Client: A tryptophan lies among the hydrophobic side chains of a site on my target, the bacterial twitching motility protein PilT. I have a 69-residue minibinder and want to understand what suits this surface.

The target is: MRLLLDTHVVLWAATDSPRLTPRARALLRSTENTLIVSAATHWEISIKNSLARPDFDVDVEALRSGLQANGYVDLPITAAHAAVLAGLPDLHRDPFDRMLVAQALAEGLTLVTADDRILDYPVSTIKV

The starting binder is: SRKEKLIQEFDEFLQQAAGAPEHEKQELVKYFRDAAEVYREKAEEGRFVEEDLNAAELFDELADRLQAM

Predicted complex (target, then binder):
């Protein structure tokens, strides 16, 4: 499967977090899956880190290097992805989550998410 | 500054987006404007006021830059 990972799943995978569920670990370990990280996730992490959010301290360069070294595939954002946003229901307002949904629809990807609010969108999802 | 480094990271993306069909470019401008508004609303909730206002300012600057291109 071609799996687009939400930001929490990416961060949990990069740190081998105990928050990774057994289901998430199985998905990430399977050689039959392509693991995809959106530029939207990199934007979210970079923005939170550069704004010195009290609850967020991530070594951005180590994250990028580690994901690349482990074969994660980067997915850039395009203006065409933004155009898909116009057709999405206004279910919630997180701009990074909405972009991930738009990209998954545009590219035919399955979105792997820890957030129940994502499940209401008309997109293929796996809850972890 | 941290903001300047972040804007440089977006610069390559903005250059590519500037070449997109006009309607797609305008949807991306709208996306940045909507994101800025989300962060201004978050700032009104009072938890991370300055940080959320800084994020809103960043998204408006990205929209301004793309619109001018």
């Amino acid at each position: 499967m071609r799996l687009l990972l939400d930001t929490h799943v990416v961060l949990w995978a990069a740190t081998d977090s105990p928050r990774l569920t057994p289901r998430a670990r199985a998905l990430l370990r399977s050689t039959e899956n392509t693991l995809i990280v959106s530029a939207a996730t990199h934007w979210e992490i970079s923005i939170k880190n550069s704004l010195a959010r009290p609850d967020f301290d991530v070594d951005v360069e180590a994250l990028r290097s580690g994901l690349q070294a482990n074969g994660y595939v980067d997915l850039p954002i395009t203006a065409a992805h933004a155009a898909v946003l116009a057709g999405l229901p206004d279910l919630h307002r997180d701009p990074f989550d909405r972009m991930l949904v738009a990209q998954a629809l545009a590219e035919g990807l399955t979105l792997v998410t820890a957030d129940d609010r994502i499940l209401d969108y008309p997109v293929s999802t796996i809850k972890v | 500054s941290r903001k300047e480094k972040l804007i440089q990271e977006f610069d390559e993306f903005l250059q590519q987006a500037a070449g997109a069909p006009e309607h797609e470019k305008q949807e991306l401008v709208k996306y940045f404007r909507d994101a800025a508004e989300v962060y201004r609303e978050k700032a009104e909730e009072g938890r991370f006021v300055e940080e959320d206002l800084n994020a809103a300012e960043l998204f408006d600057e990205l929209a301004d830059r793309l619109q001018a291109m």

Consultant: The structures and outcomes here are all computed, with no measured affinities behind them. Each trial is compared with the baseline, the best design so far.

Client: What does Glu51Phe do in the binder's third helix?

Consultant: It is predicted to boost binding and enters the baseline. The glutamate rests against the target's Arg53, whereas the phenylalanine also reaches Ile47, Lys48 and Leu51. The ring probably covers nonpolar surface, including the hydrocarbon stems of the charged residues. Binder Leu6 and Asn54 also gain contact with target Leu51.

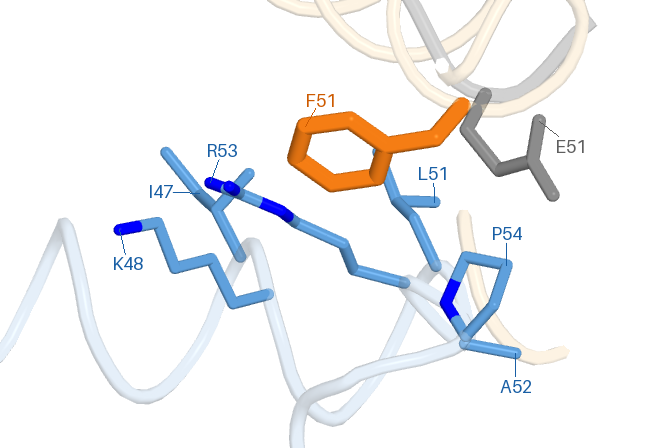
Glu51Phe, with the old side chain gray, the new one orange, and target residues including Ile47, Lys48, Leu51 and Arg53 blue. Throughout, dashed lines are the polar contacts of just the one model drawn; the text follows the consensus of the predictions, so the two can differ.

Client: And Phe51Leu at the same position?

Consultant: The calculation strongly disfavors it, so phenylalanine stays. Leucine keeps the target's Leu51 and Arg53 but loses Ile47 and Lys48. Hydrophobicity alone seems insufficient without the ring's reach.

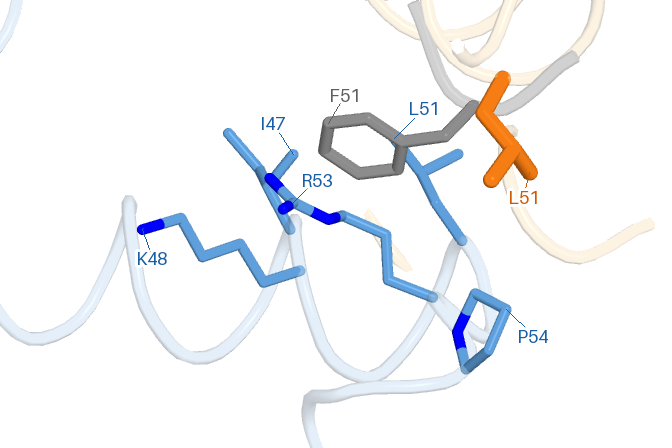
Phe51Leu beside target Ile47, Lys48, Leu51 and Arg53.

Client: What about Glu24Lys in the second helix?

Consultant: It is predicted to be very damaging. Both side chains lie against the target's Ala79 and Ala80, so those contacts don't explain it, though binder Glu27 and Phe32 lose packing elsewhere. The alanines begin a helix, where a partial positive charge may suit glutamate and repel lysine.

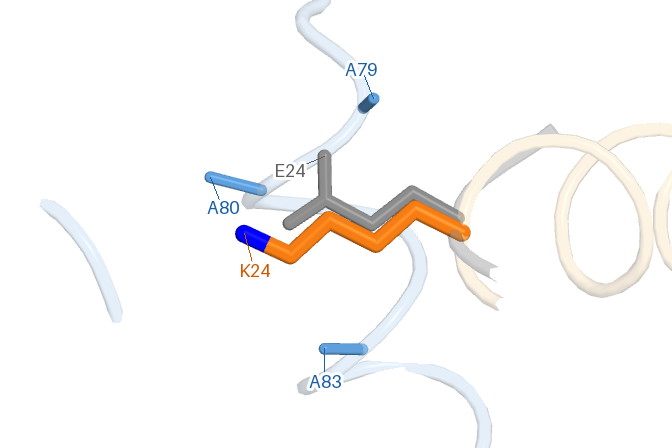
Glu24Lys beside target Ala79, Ala80 and Ala83.

Client: How does Phe48Val fare, in the loop before the third helix?

Consultant: It is predicted to be tolerated, and the baseline stands. The ring spans the target's Arg53, Pro54 and Asp55, while valine meets only Pro54. The wider coverage apparently adds little.

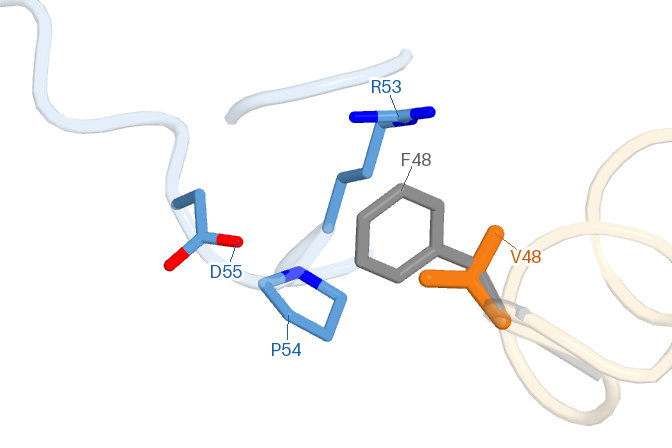
Phe48Val beside target Arg53, Pro54 and Asp55.

Client: And Lys3Phe, near the binder's amino terminus?

Consultant: This substitution is favored by the calculation and carried forward. Lysine has no lasting partner, but phenylalanine settles on the target's Leu51. It plausibly extends the nonpolar cover begun by binder Phe51, outweighing some packing lost along the second helix.

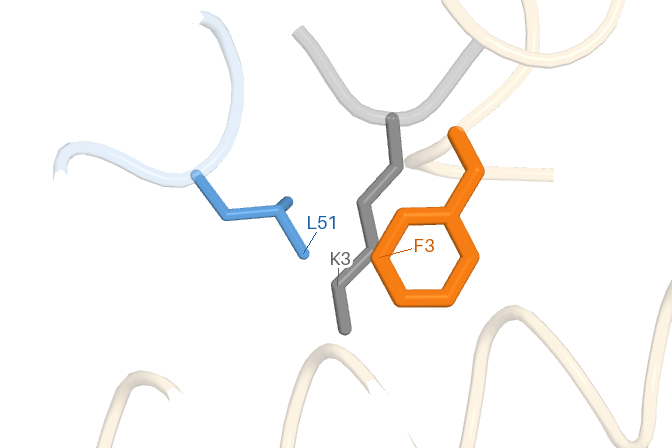
Lys3Phe beside target Leu51.

Client: What happens with Glu27Ala in the second helix?

Consultant: Predicted binding hardly moves, so glutamate stays. It touches the target's Ala82, and alanine touches both Ala82 and Ala83. The charge appears dispensable.

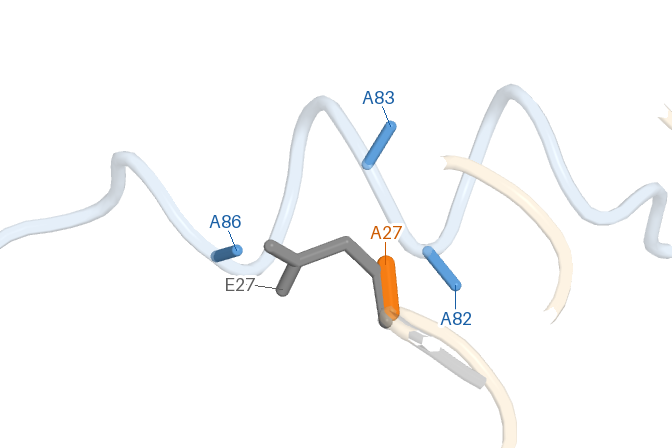
Glu27Ala beside target Ala82, Ala83 and Ala86.

Client: How about Phe13Trp in the first helix?

Consultant: That is predicted to diminish binding and is dropped. Tryptophan keeps the contacts with the target's Trp43 and Ile77 and even adds a hydrogen bond to the Ile77 backbone. The contacts don't account for the loss; perhaps the larger ring fits less comfortably.

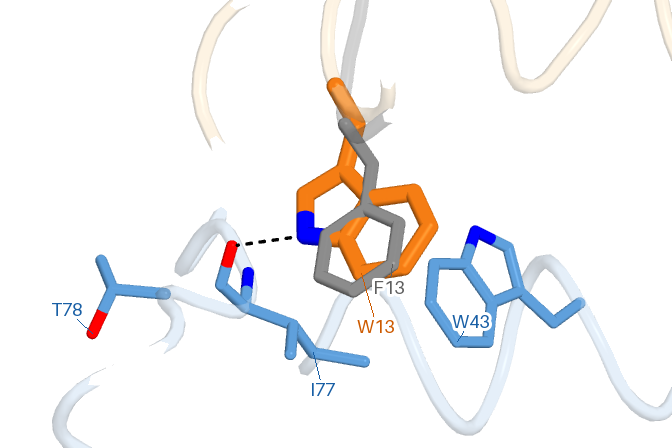
Phe13Trp beside target Trp43, Ile77 and Thr78.

Client: What does Glu27Phe do?

Consultant: It comes out neutral in the calculation and isn't kept. The ring reaches beyond the target's Ala82 to Ala83 and Ala86. Since acidic, small and aromatic residues fare alike, this position seems permissive.

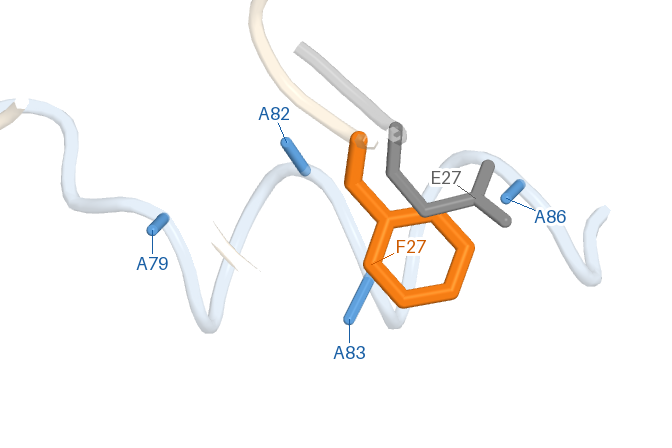
Glu27Phe beside target Ala79, Ala82, Ala83 and Ala86.

Client: And Tyr31Trp, a turn farther along?

Consultant: The calculation has no clear preference, so tyrosine remains. Both rings sit against the target's Leu85, Pro95 and Met99 and hydrogen-bond to the Pro95 backbone. Tryptophan also reaches target Trp43, but tyrosine may already supply what matters, a ring with a donor.

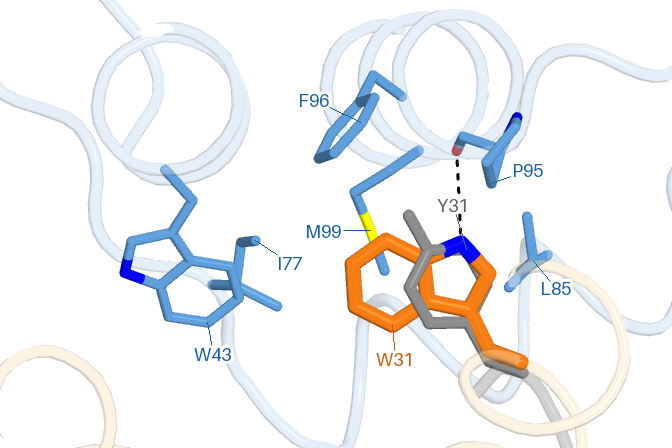
Tyr31Trp beside target Trp43, Leu85, Pro95 and Met99.

Client: What is the effect of Phe51Arg?

Consultant: It is disfavored by the calculation. The ring's packing against the target's Ile47, Lys48, Leu51 and Arg53 disappears, and a positive charge lands near Arg53. Lost burial and repulsion probably both contribute.

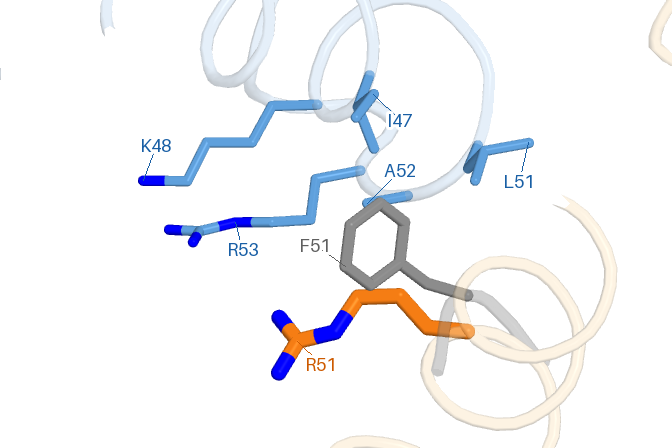
Phe51Arg beside target Ile47, Lys48, Leu51 and Arg53.

Client: How does Glu41Trp fare, late in the second helix?

Consultant: It is predicted to be tolerated, without benefit. A salt bridge to the target's Arg93 gives way to a glancing contact. That ion pair may be worth little, as is common where water competes for the charges.

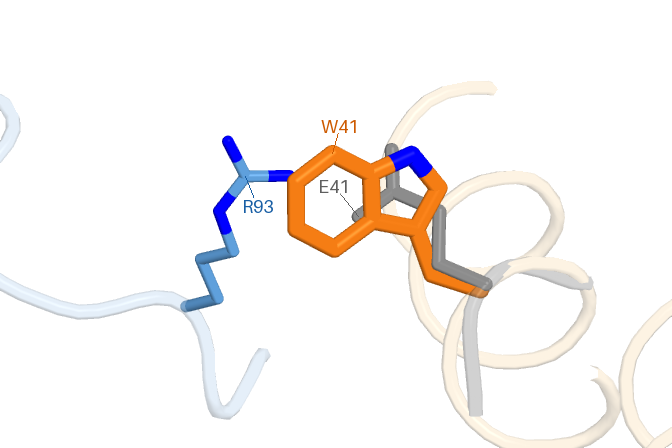
Glu41Trp beside target Arg93.

Client: And Glu41Asp?

Consultant: Predicted binding is about the same, and the baseline keeps glutamate. The shorter acid loses the bridge to the target's Arg93 and finds no other stable partner, again suggesting that the bridge is optional.

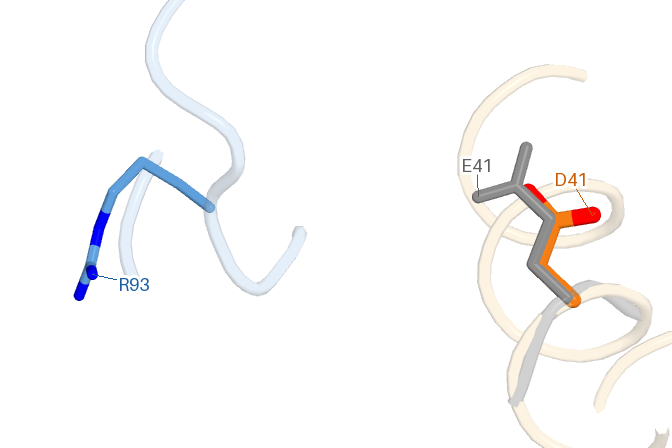
Glu41Asp beside target Arg93.

Client: What does Phe48Val do now that the binder carries Phe3?

Consultant: The calculation is again indifferent, so Phe48 stays. As before, valine holds on to the target's Pro54 and gives up Arg53 and Asp55.

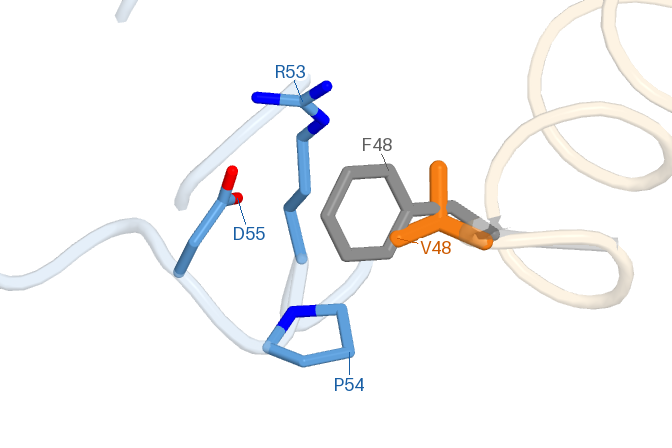
Phe48Val beside target Arg53, Pro54 and Asp55.

Client: What about Glu9Asp in the first helix?

Consultant: It makes little predicted difference. In the baseline, glutamate hydrogen-bonds to the target's Ser46 and forms a salt bridge with Arg64. Aspartate retains only the hydrogen bond, so this bridge also looks expendable.

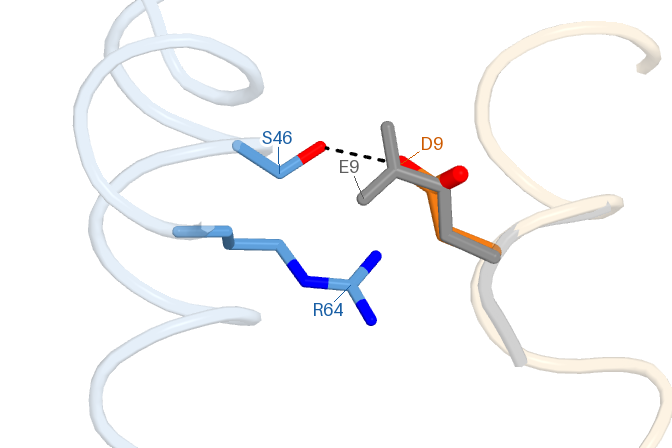
Glu9Asp beside target Ser46 and Arg64.

Client: And Glu9Leu?

Consultant: That too is predicted to be tolerated, and glutamate stays. Leucine gives up both polar interactions and only grazes the target's Trp43 and Ser46. Those interactions may barely repay the cost of stripping water from the acid.

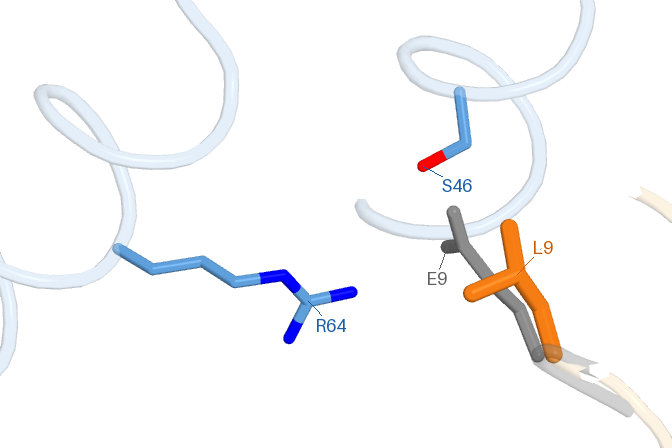
Glu9Leu beside target Ser46 and Arg64.

Client: How does Leu28Ala fare in the second helix?

Consultant: It is predicted to be advantageous and joins the baseline. Leucine presses against the target's Ala82, which alanine merely brushes. Meanwhile, binder Phe10 regains target Ile47, and binder Glu9 trades its hydrogen bond to target Ser46 for packing there and a backbone hydrogen bond to Trp43. Less bulk may let the helices seat better, although the Phe10 contact also appears in neutral trials and cannot explain the gain alone.

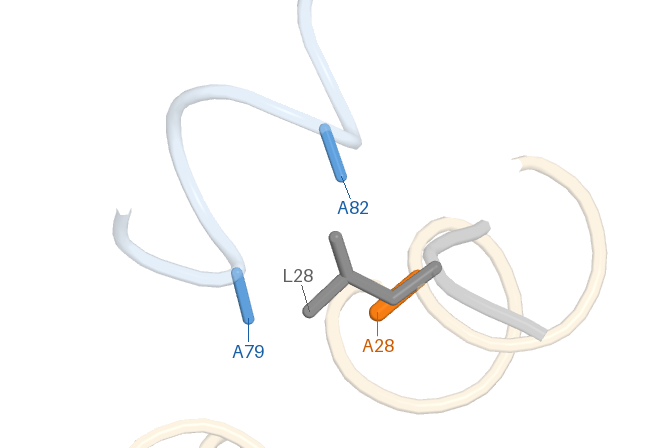
Leu28Ala beside target Ala79 and Ala82.

Client: What does Glu27Ala do on that baseline?

Consultant: It is neither favored nor disfavored by the calculation, and isn't adopted. Glutamate now touches the target's Ala83, and alanine adds Ala82, to no evident effect.

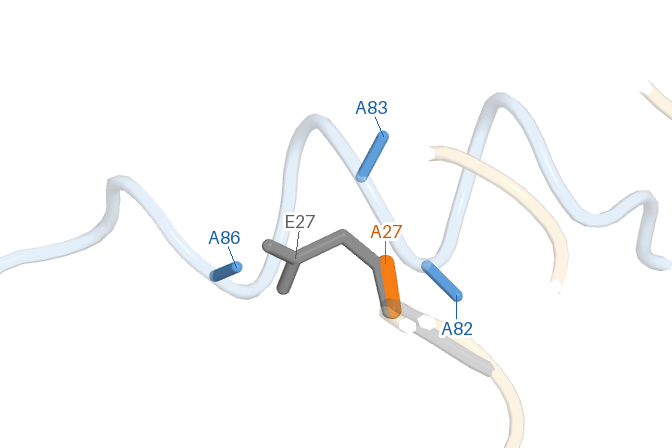
Glu27Ala beside target Ala82, Ala83 and Ala86.

Client: Which design comes out best overall?

Consultant: The one with Lys3Phe + Leu28Ala + Glu51Phe. The calculation favors it over the start by a large margin and models its interface with confidence.

Its sequence is: SRFEKLIQEFDEFLQQAAGAPEHEKQEAVKYFRDAAEVYREKAEEGRFVEFDLNAAELFDELADRLQAM

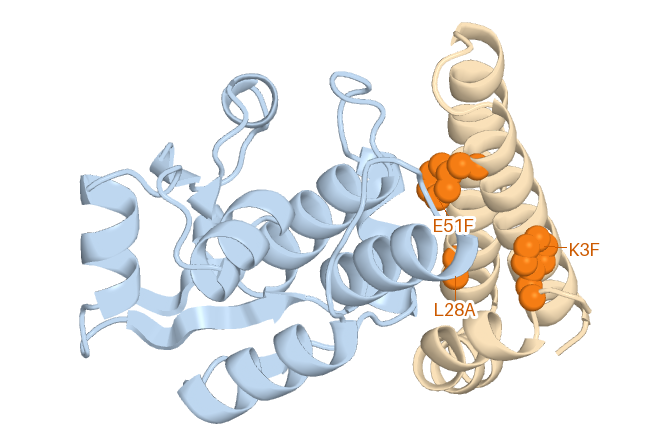
The whole final complex, with the target pale blue, the binder pale orange, and the side chains from Lys3Phe, Leu28Ala and Glu51Phe as orange spheres.

Client: So what does this target want from a binder?

Consultant: The predictions favor well-fitted nonpolar cover. Around the target's Ile47 and Leu51, that means phenylalanine at binder positions 3 and 51, supported by the binder's Leu6, Phe10, Leu58 and Phe59, which these trials leave untested. Binder position 13 prefers phenylalanine to tryptophan against target Trp43, while position 31 accepts either tyrosine or tryptophan, each bonding to the backbone of target Pro95. Facing the target's alanine-rich helix, the predictions favor a small residue at binder position 28 and glutamate over lysine at 24.

Binder positions 9, 27, 41 and 48 accept the substitutions tried, even when salt bridges are lost. The things to avoid are positive charge at 24 or 51, leucine in place of the ring at 51, and extra bulk at 13 or 28.